Scientist: The target is a DUF4286 domain-containing protein from Cyclobacteriaceae: MIVYNITISVDRKIEGEFIRWMKDTYIPMVLNTGYFFDYRFLRLLNHPEEGEGVNFATQFYAETMEKMMGFENQQAHLVQEALEKRFQGEFVFFRSLLESVD

The starting nanobody, numbered sequentially along its chain, is: QWQLVESGGGLVQAGGSLRLSCTASGFTLSDFDMGWYRQTAGNEREWVAFITTGGDTSYADSVKGRFTISRDNAKNTVYLQMNSLKPEDTAVYYCAALRITKRRGRHDIENYWGQGTPVTVSS

A model of the two together, with the target as the first chain:
Amino acid sequence: MIVYNITISVDRKIEGEFIRWMKDTYIPMVLNTGYFFDYRFLRLLNHPEEGEGVNFATQFYAETMEKMMGFENQQAHLVQEALEKRFQGEFVFFRSLLESVD
Amino acid sequence: QWQLVESGGGLVQAGGSLRLSCTASGFTLSDFDMGWYRQTAGNEREWVAFITTGGDTSYADSVKGRFTISRDNAKNTVYLQMNSLKPEDTAVYYCAALRITKRRGRHDIENYWGQGTPVTVSS
Repeated sequence: MIVYNITISVDRKIEGEFIRWMKDTYIPMVLNTGYFFDYRFLRLLNHPEEGEGVNFATQFYAETMEKMMGFENQQAHLVQEALEKRFQGEFVFFRSLLESVD
Repeated sequence: QWQLVESGGGLVQAGGSLRLSCTASGFTLSDFDMGWYRQTAGNEREWVAFITTGGDTSYADSVKGRFTISRDNAKNTVYLQMNSLKPEDTAVYYCAALRITKRRGRHDIENYWGQGTPVTVSS
């Protein structure tokens, strides 16, 4: 099992709008590609310093590396462009791939 | 028994228009987020357009301003209006339906795909 993890930092003033759009649009868009079988959308419980954004993790679960690479090669840039256009310059993100060790 | 059926594909000259339809049977489309995807020969599918249950729309940059996704829940159908078509739009077009249902501590994810309708845009 592969976890496509995206850590996203957004300005506190847009937090509510970000959560709503992620739940209603972005997460469904990614899932509808058919590459992932489940997801988690999580707020990080860290205490950001003054001026830092609020941090979230979205985790998309793929059965195989082949599914993960299929998404990355064909779909990831298109759905990422939608996110960037919606919140243009009001967020930063980084990605990590995790493999289950159970 | 569920089914998604695309229709409205065909041959069109560059600059022309087509309207694709995707009709659901066996389930109520109004409960689903809907997307259109396309696949050219030798490539994987790429996302084209998305419409939420609430009617919010999103588009790939390559089709923005030319394509419009819409839904008619009374007809259990989603549409893709394609204007100003280019040879690069030549592909097999697929619709997909997604519903996410929360269950105790997990998600029930329903994802259905149609079999596709070919579109050819001649220069």

All structures and binding effects here are computed rather than measured.

The first step is S58->F in the binder's CDR2, where serine rests against target M29. Is it tolerated without loss of affinity?

Colleague: Yes, and predicted affinity even improves. F58 keeps target M29 and reaches T25, so the ring probably covers more of that helix. This becomes the parent sequence.

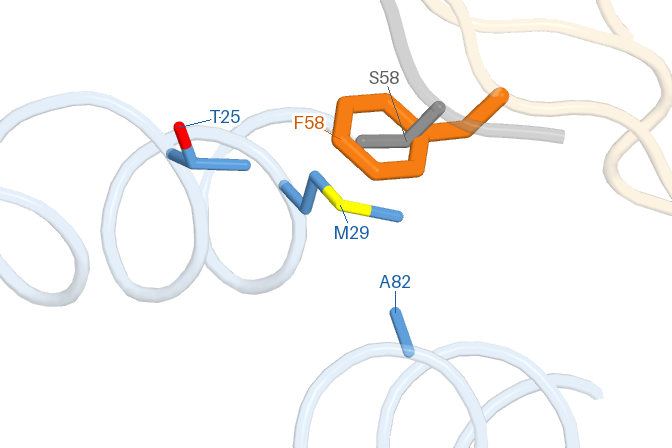
S58->F near target T25, M29 and A82, with the old side chain gray, the new one orange and target residues blue. Each close-up shows one of several predicted models, with close polar atoms joined by dashes; the text goes by what most predictions agree on, which may be fewer bonds.

Scientist: Characterise A96->V, A97->L and L98->D in CDR3. Both alanines graze target N32, while the leucine lies against P28, L31 and N32.

Colleague: Strongly unfavourable in the prediction, with no reliable pose. Putting a charge against nonpolar target P28 and L31 may be costly, though the enlarged neighbours could also interfere.

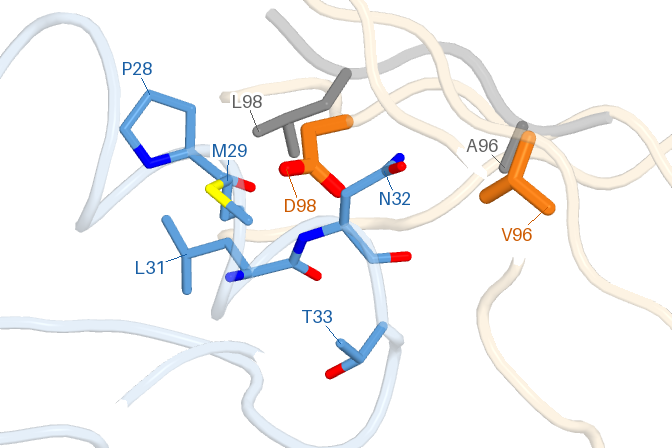
L98->D and A96->V, overlaid on the parent pose, near target P28, L31 and N32.

Scientist: Rate D33->Q, L98->W and H107->A. The aspartate touches target P28, the leucine covers P28, L31 and N32, and the histidine hydrogen-bonds to D38 and Y39.

Colleague: Strongly negative for predicted affinity. No convincing complex emerges, perhaps because tryptophan crowds the helix while alanine gives up hydrogen bonds.

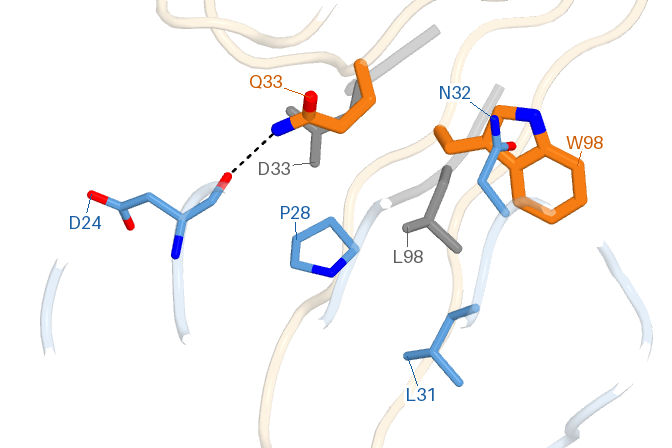
L98->W and D33->Q near target D24, P28, L31 and N32.

Scientist: Are D33->F, F58->Y and I109->Y tolerated? The old residues meet target P28, the T25/M29 patch and L31, respectively.

Colleague: No, predicted affinity falls sharply. F33 adds target D24, Y58 keeps its partners, and Y109 trades target L31 for F37. Binder I100, H107 and N111 all lose contacts, suggesting that the added bulk displaces CDR3.

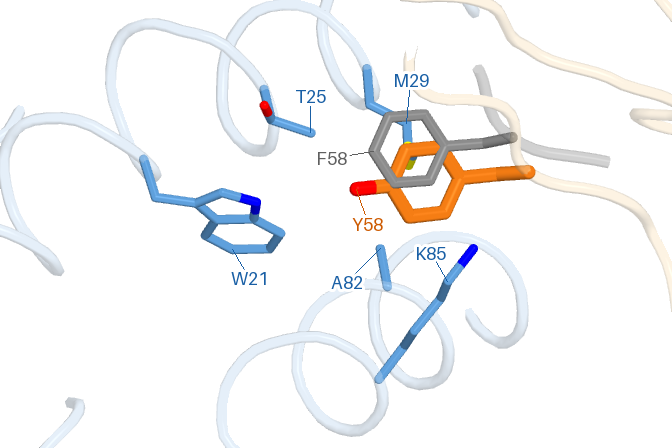
F58->Y near target W21, T25, M29 and A82.

Scientist: Characterise I109->L alone, where isoleucine leans on target L31.

Colleague: Modelled binding suffers badly, and the pose becomes uncertain. The two side chains match in size and are both hydrophobic, so branching probably matters in this parent sequence.

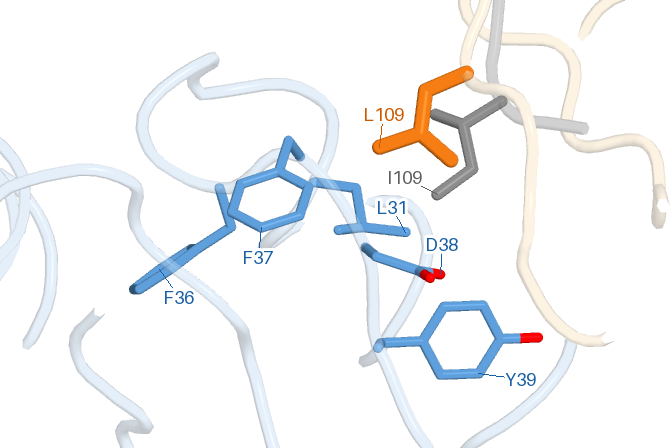
I109->L near target L31, F37, D38 and Y39.

Scientist: Rate D33->S, T101->P and H107->Y. The aspartate touches target P28, the threonine has no stable partner, and the histidine bonds to target D38 and Y39.

Colleague: Null for predicted affinity, so the parent sequence stays. Y107 lies against target Y39 and R40 and hydrogen-bonds to the F41 backbone, while binder S33 and P101 only skim the surface. Gains and losses across the interface may cancel.

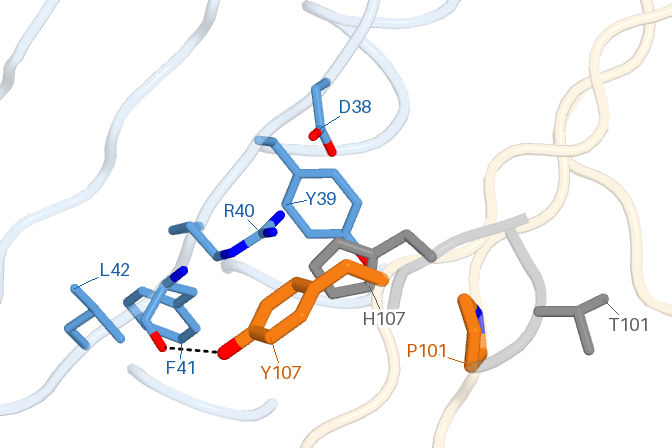
H107->Y and T101->P near target Y39, R40 and F41.

Scientist: Are F50->H, L98->S and I109->F tolerated? The phenylalanine covers target P28, M29 and N32, the leucine P28, L31 and N32, and the isoleucine L31.

Colleague: No, a large loss is predicted, without a dependable pose. Two hydrophobic side chains become polar, which plausibly weakens packing along the helix.

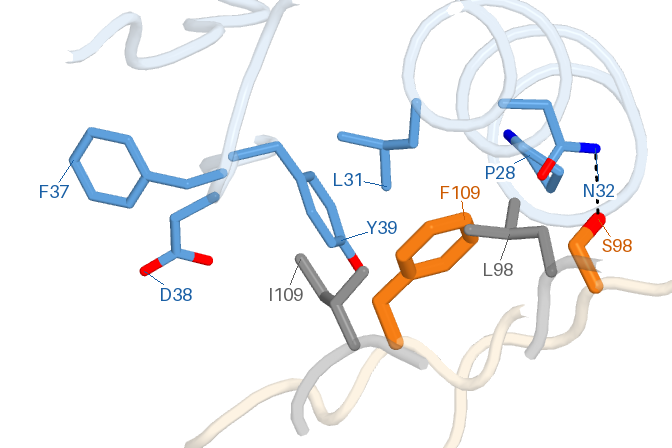
I109->F and L98->S near target P28, L31, N32 and F37.

Scientist: Characterise G35->S, F50->T and L98->I. The glycine backbone hydrogen-bonds to target N32, and the other two share target P28 and N32.

Colleague: Very unfavourable for computed binding, with no clear placement. Threonine probably cannot fill the ring's space, but none of these changes is isolated.

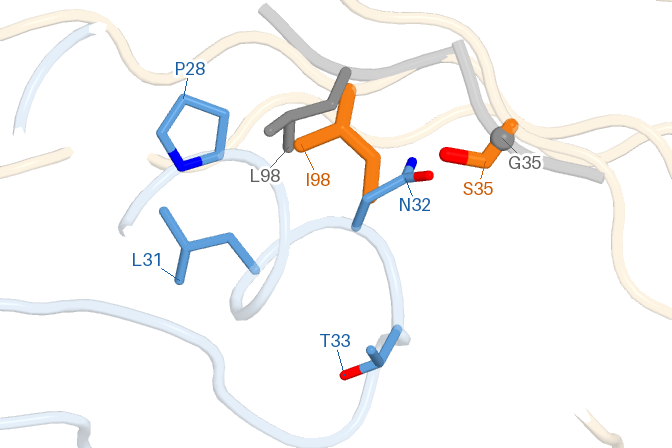
L98->I and G35->S, overlaid on the parent pose, near target P28, L31 and N32.

Scientist: Rate N111->R in CDR3. The asparagine hydrogen-bonds to target N32 and to the backbones of L31 and N32.

Colleague: Negative, the prediction says. Of those bonds, arginine keeps only the one to target L31. Binder D61 gains a bond to target H77, but binder G35, Y37 and R45 each lose one. The short amide seems to fit this pose better.

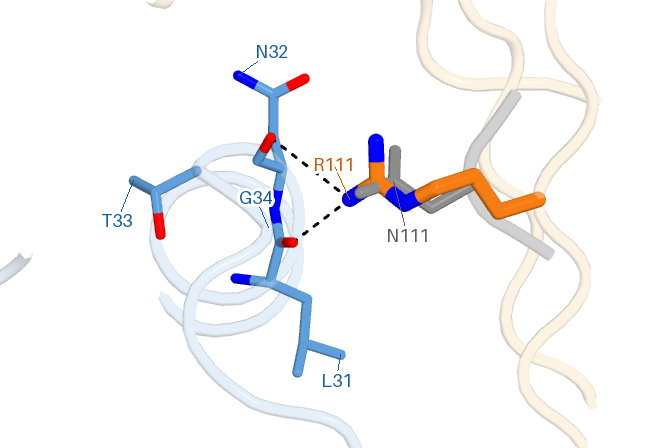
N111->R near target L31, N32, T33 and G34.

Scientist: Are D33->H, D56->E and H107->R tolerated? D33 touches target P28, binder D56 has no lasting contact, and H107 bonds to target D38 and Y39.

Colleague: Yes, and expected affinity rises. R107 forms a salt bridge with target D38 and holds onto Y39, despite the target's positive R40 nearby. H33 keeps target P28, and E56 brushes target W21 and T25. The charge pair may help, though its share is unknown. All three changes enter the parent sequence.

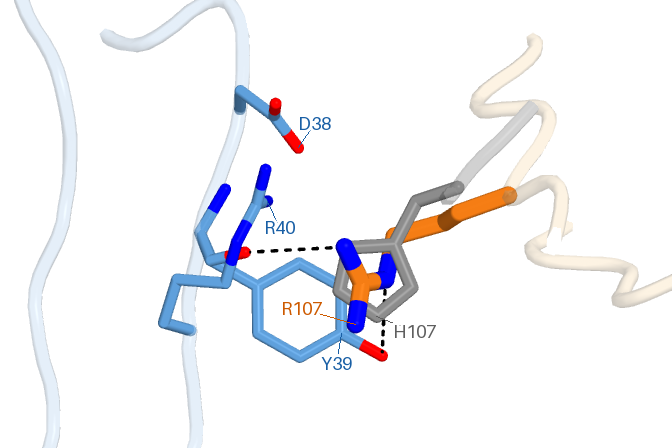
H107->R near target D38, Y39 and R40.

Scientist: Characterise T52->A, I109->L and N111->R. The threonine touches target T25, the isoleucine now meets L31, D38 and Y39, and the asparagine bonds to L31 and N32.

Colleague: Favourable: predicted binding improves, and all three carry forward. The pose shifts, with A52 still on target T25, L109 on target L31 and N32, and R111 bonding to that asparagine's backbone. Binder E56 now hydrogen-bonds to target W21, and H33 reaches target D24. L109 and R111 each hurt alone in the earlier parent sequence, so their fit probably depends on each other, the smaller A52 or the preceding changes.

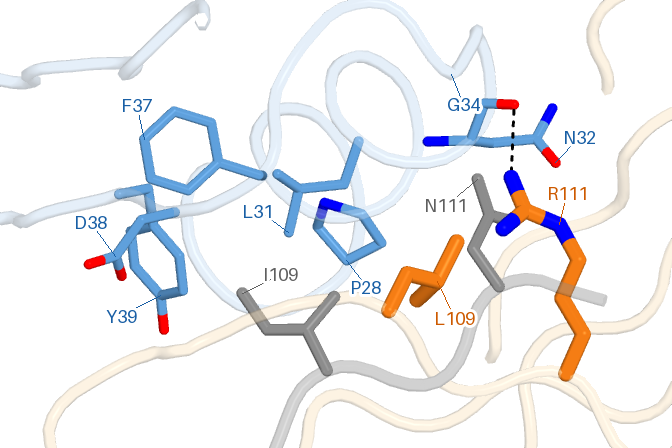
I109->L and N111->R near target L31, N32, D38 and Y39.

Scientist: Rate F50->W, F58->M and L98->T. The first ring covers target P28, M29 and N32, the second T25, M29 and A82, and the leucine now only grazes N32.

Colleague: Strongly negative for modelled affinity, with no trustworthy pose. Reshaping both rings around target M29 may spoil their fit.

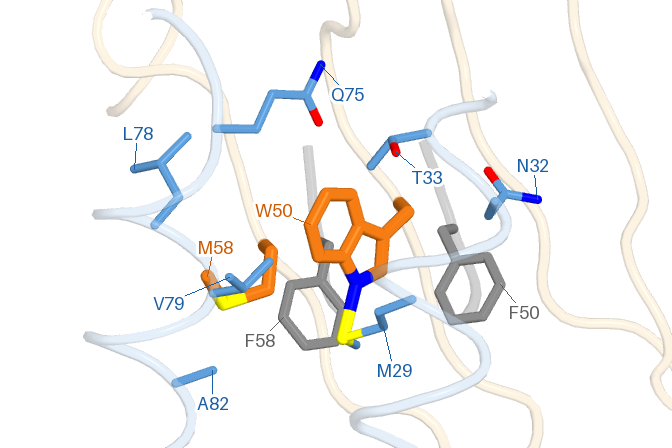
F58->M and F50->W near target M29, N32, L78 and A82.

Scientist: Are H33->Q, E56->R and R107->H tolerated? The histidine touches target D24 and P28, the glutamate W21 and T25, and the arginine Y39, with a backbone hydrogen bond to D38.

Colleague: No, computed affinity drops steeply and the placement is unresolved. Arginine cannot accept a hydrogen bond from target W21 as glutamate can, which is one possible cause.

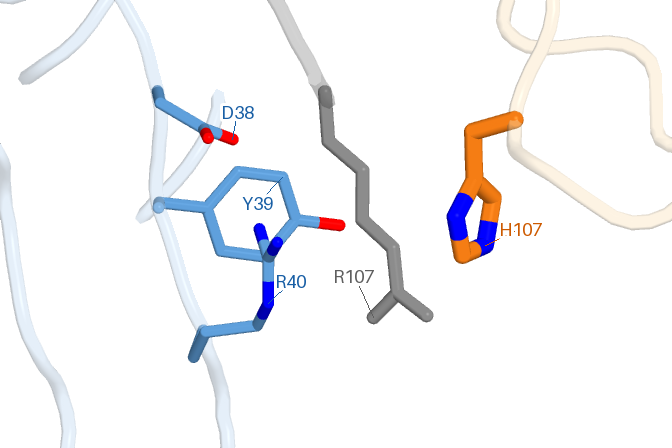
R107->H, overlaid on the parent pose, near target D38, Y39 and R40.

Scientist: Characterise A52->N, G105->E and R106->I. The alanine touches target T25, the glycine backbone bonds to R40, and the arginine lies along F37 and D38.

Colleague: Predicted binding suffers greatly. N52 hydrogen-bonds to target T25, but the pose moves, binder E105 and I106 disengage, and E56 loses its contacts. One new bond probably cannot repay a looser hold on the target's strand.

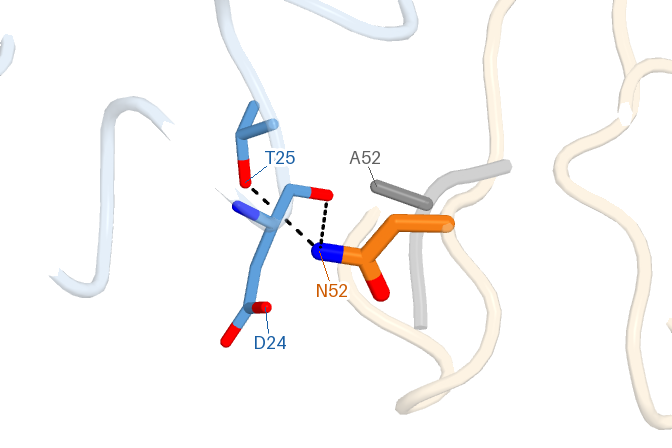
A52->N near target D24 and T25.

Scientist: Rate F50->Y, A52->I and R107->H. The ring covers target P28, M29 and N32, the alanine meets T25, and the arginine D38 and Y39.

Colleague: Strongly negative by prediction, with no credible pose. Extra bulk in CDR2 may crowd the helix, while histidine may fall short of the strand in this parent sequence.

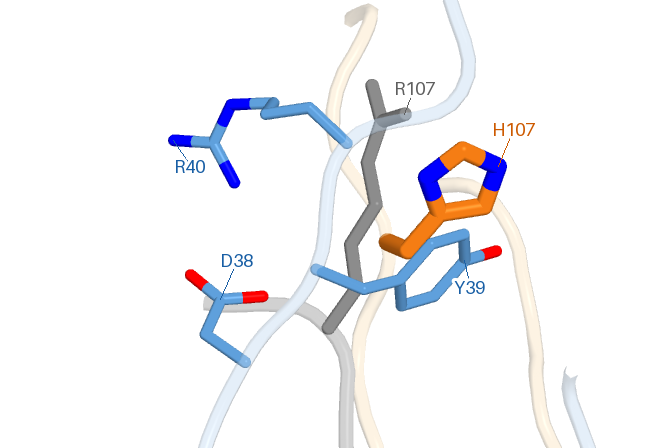
R107->H near target D38, Y39 and R40.

Scientist: Are T53->N, F58->Y and R107->M tolerated? The threonine skims target D24, the ring covers T25, M29 and A82, and the arginine meets D38 and Y39.

Colleague: No, much of the predicted affinity is lost. In a shifted pose, Y58 adds a hydrogen bond to target W21, binder N53 has no steady partner, and M107 keeps target Y39 but loses D38. Binder H33, E56 and D61 also lose contacts, and together these losses may outweigh the gains.

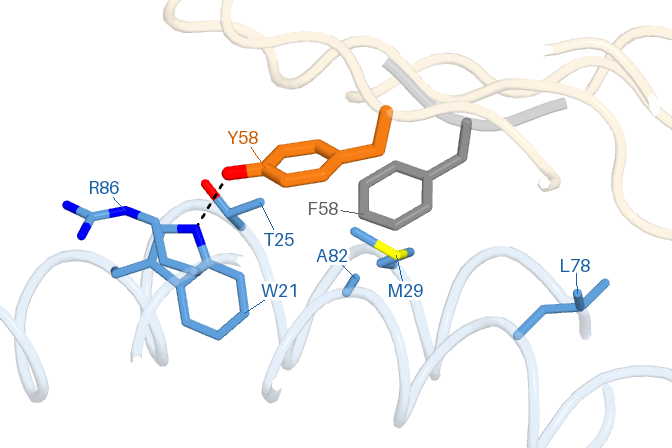
F58->Y near target W21, T25, M29 and A82.

Scientist: Characterise F50->A, I100->E and R107->Y. The ring covers target P28, M29 and N32, the isoleucine P28, L31 and Y39, and the arginine D38 and Y39.

Colleague: Very unfavourable for expected binding, and no pose is well supported. Removing a ring and charging a hydrophobic position probably undermines packing around target P28.

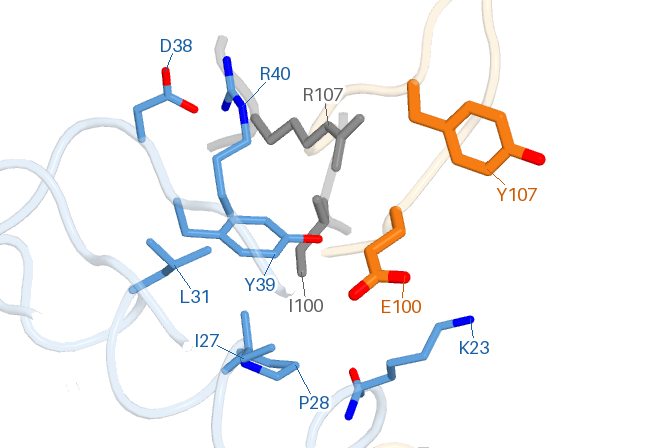
R107->Y and I100->E, overlaid on the parent pose, near target P28, L31, D38 and Y39.

Scientist: Which design is best overall?

Colleague: The one carrying D33->H, T52->A, D56->E, S58->F, H107->R, I109->L and N111->R. It is predicted to bind far better than the start, with a confidently modelled interface: QWQLVESGGGLVQAGGSLRLSCTASGFTLSDFHMGWYRQTAGNEREWVAFIATGGETFYADSVKGRFTISRDNAKNTVYLQMNSLKPEDTAVYYCAALRITKRRGRRDLERYWGQGTPVTVSS

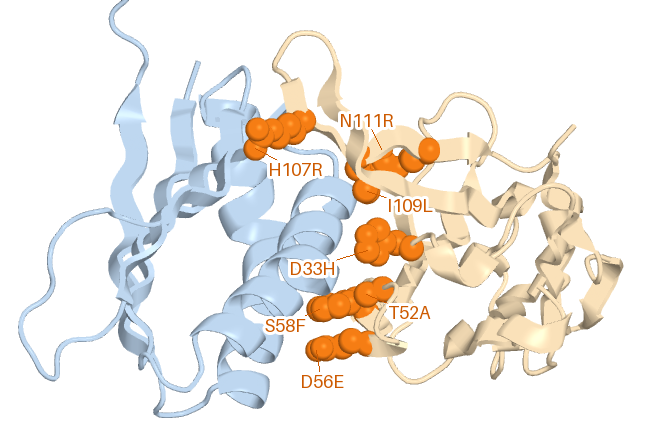
The final complex, with the target pale blue, the binder pale orange and changed side chains as orange spheres.

Scientist: What does this target want from a binder?

Colleague: The predictions favour hydrophobic cover over target T25, P28, M29 and L31, supplied by binder W47, F50, F58, I100 and L109. F58 is the only gain traced to a single change. Around that core, they favour small A52, H33 against target D24 and P28, and hydrogen bonds from binder E56 to target W21, binder D61 to target H77, and binder Y37 and R111 to target N32. Binder G105, R106 and R107 hold the target strand from F37 to R40.

They disfavour replacing binder F50 or L98, putting tyrosine at 58, or adding charge to the hydrophobic patch, although all that evidence comes from combined changes. At binder positions 109 and 111, the preferred side chains depend on the surrounding sequence, so judge those changes in combination as well as alone.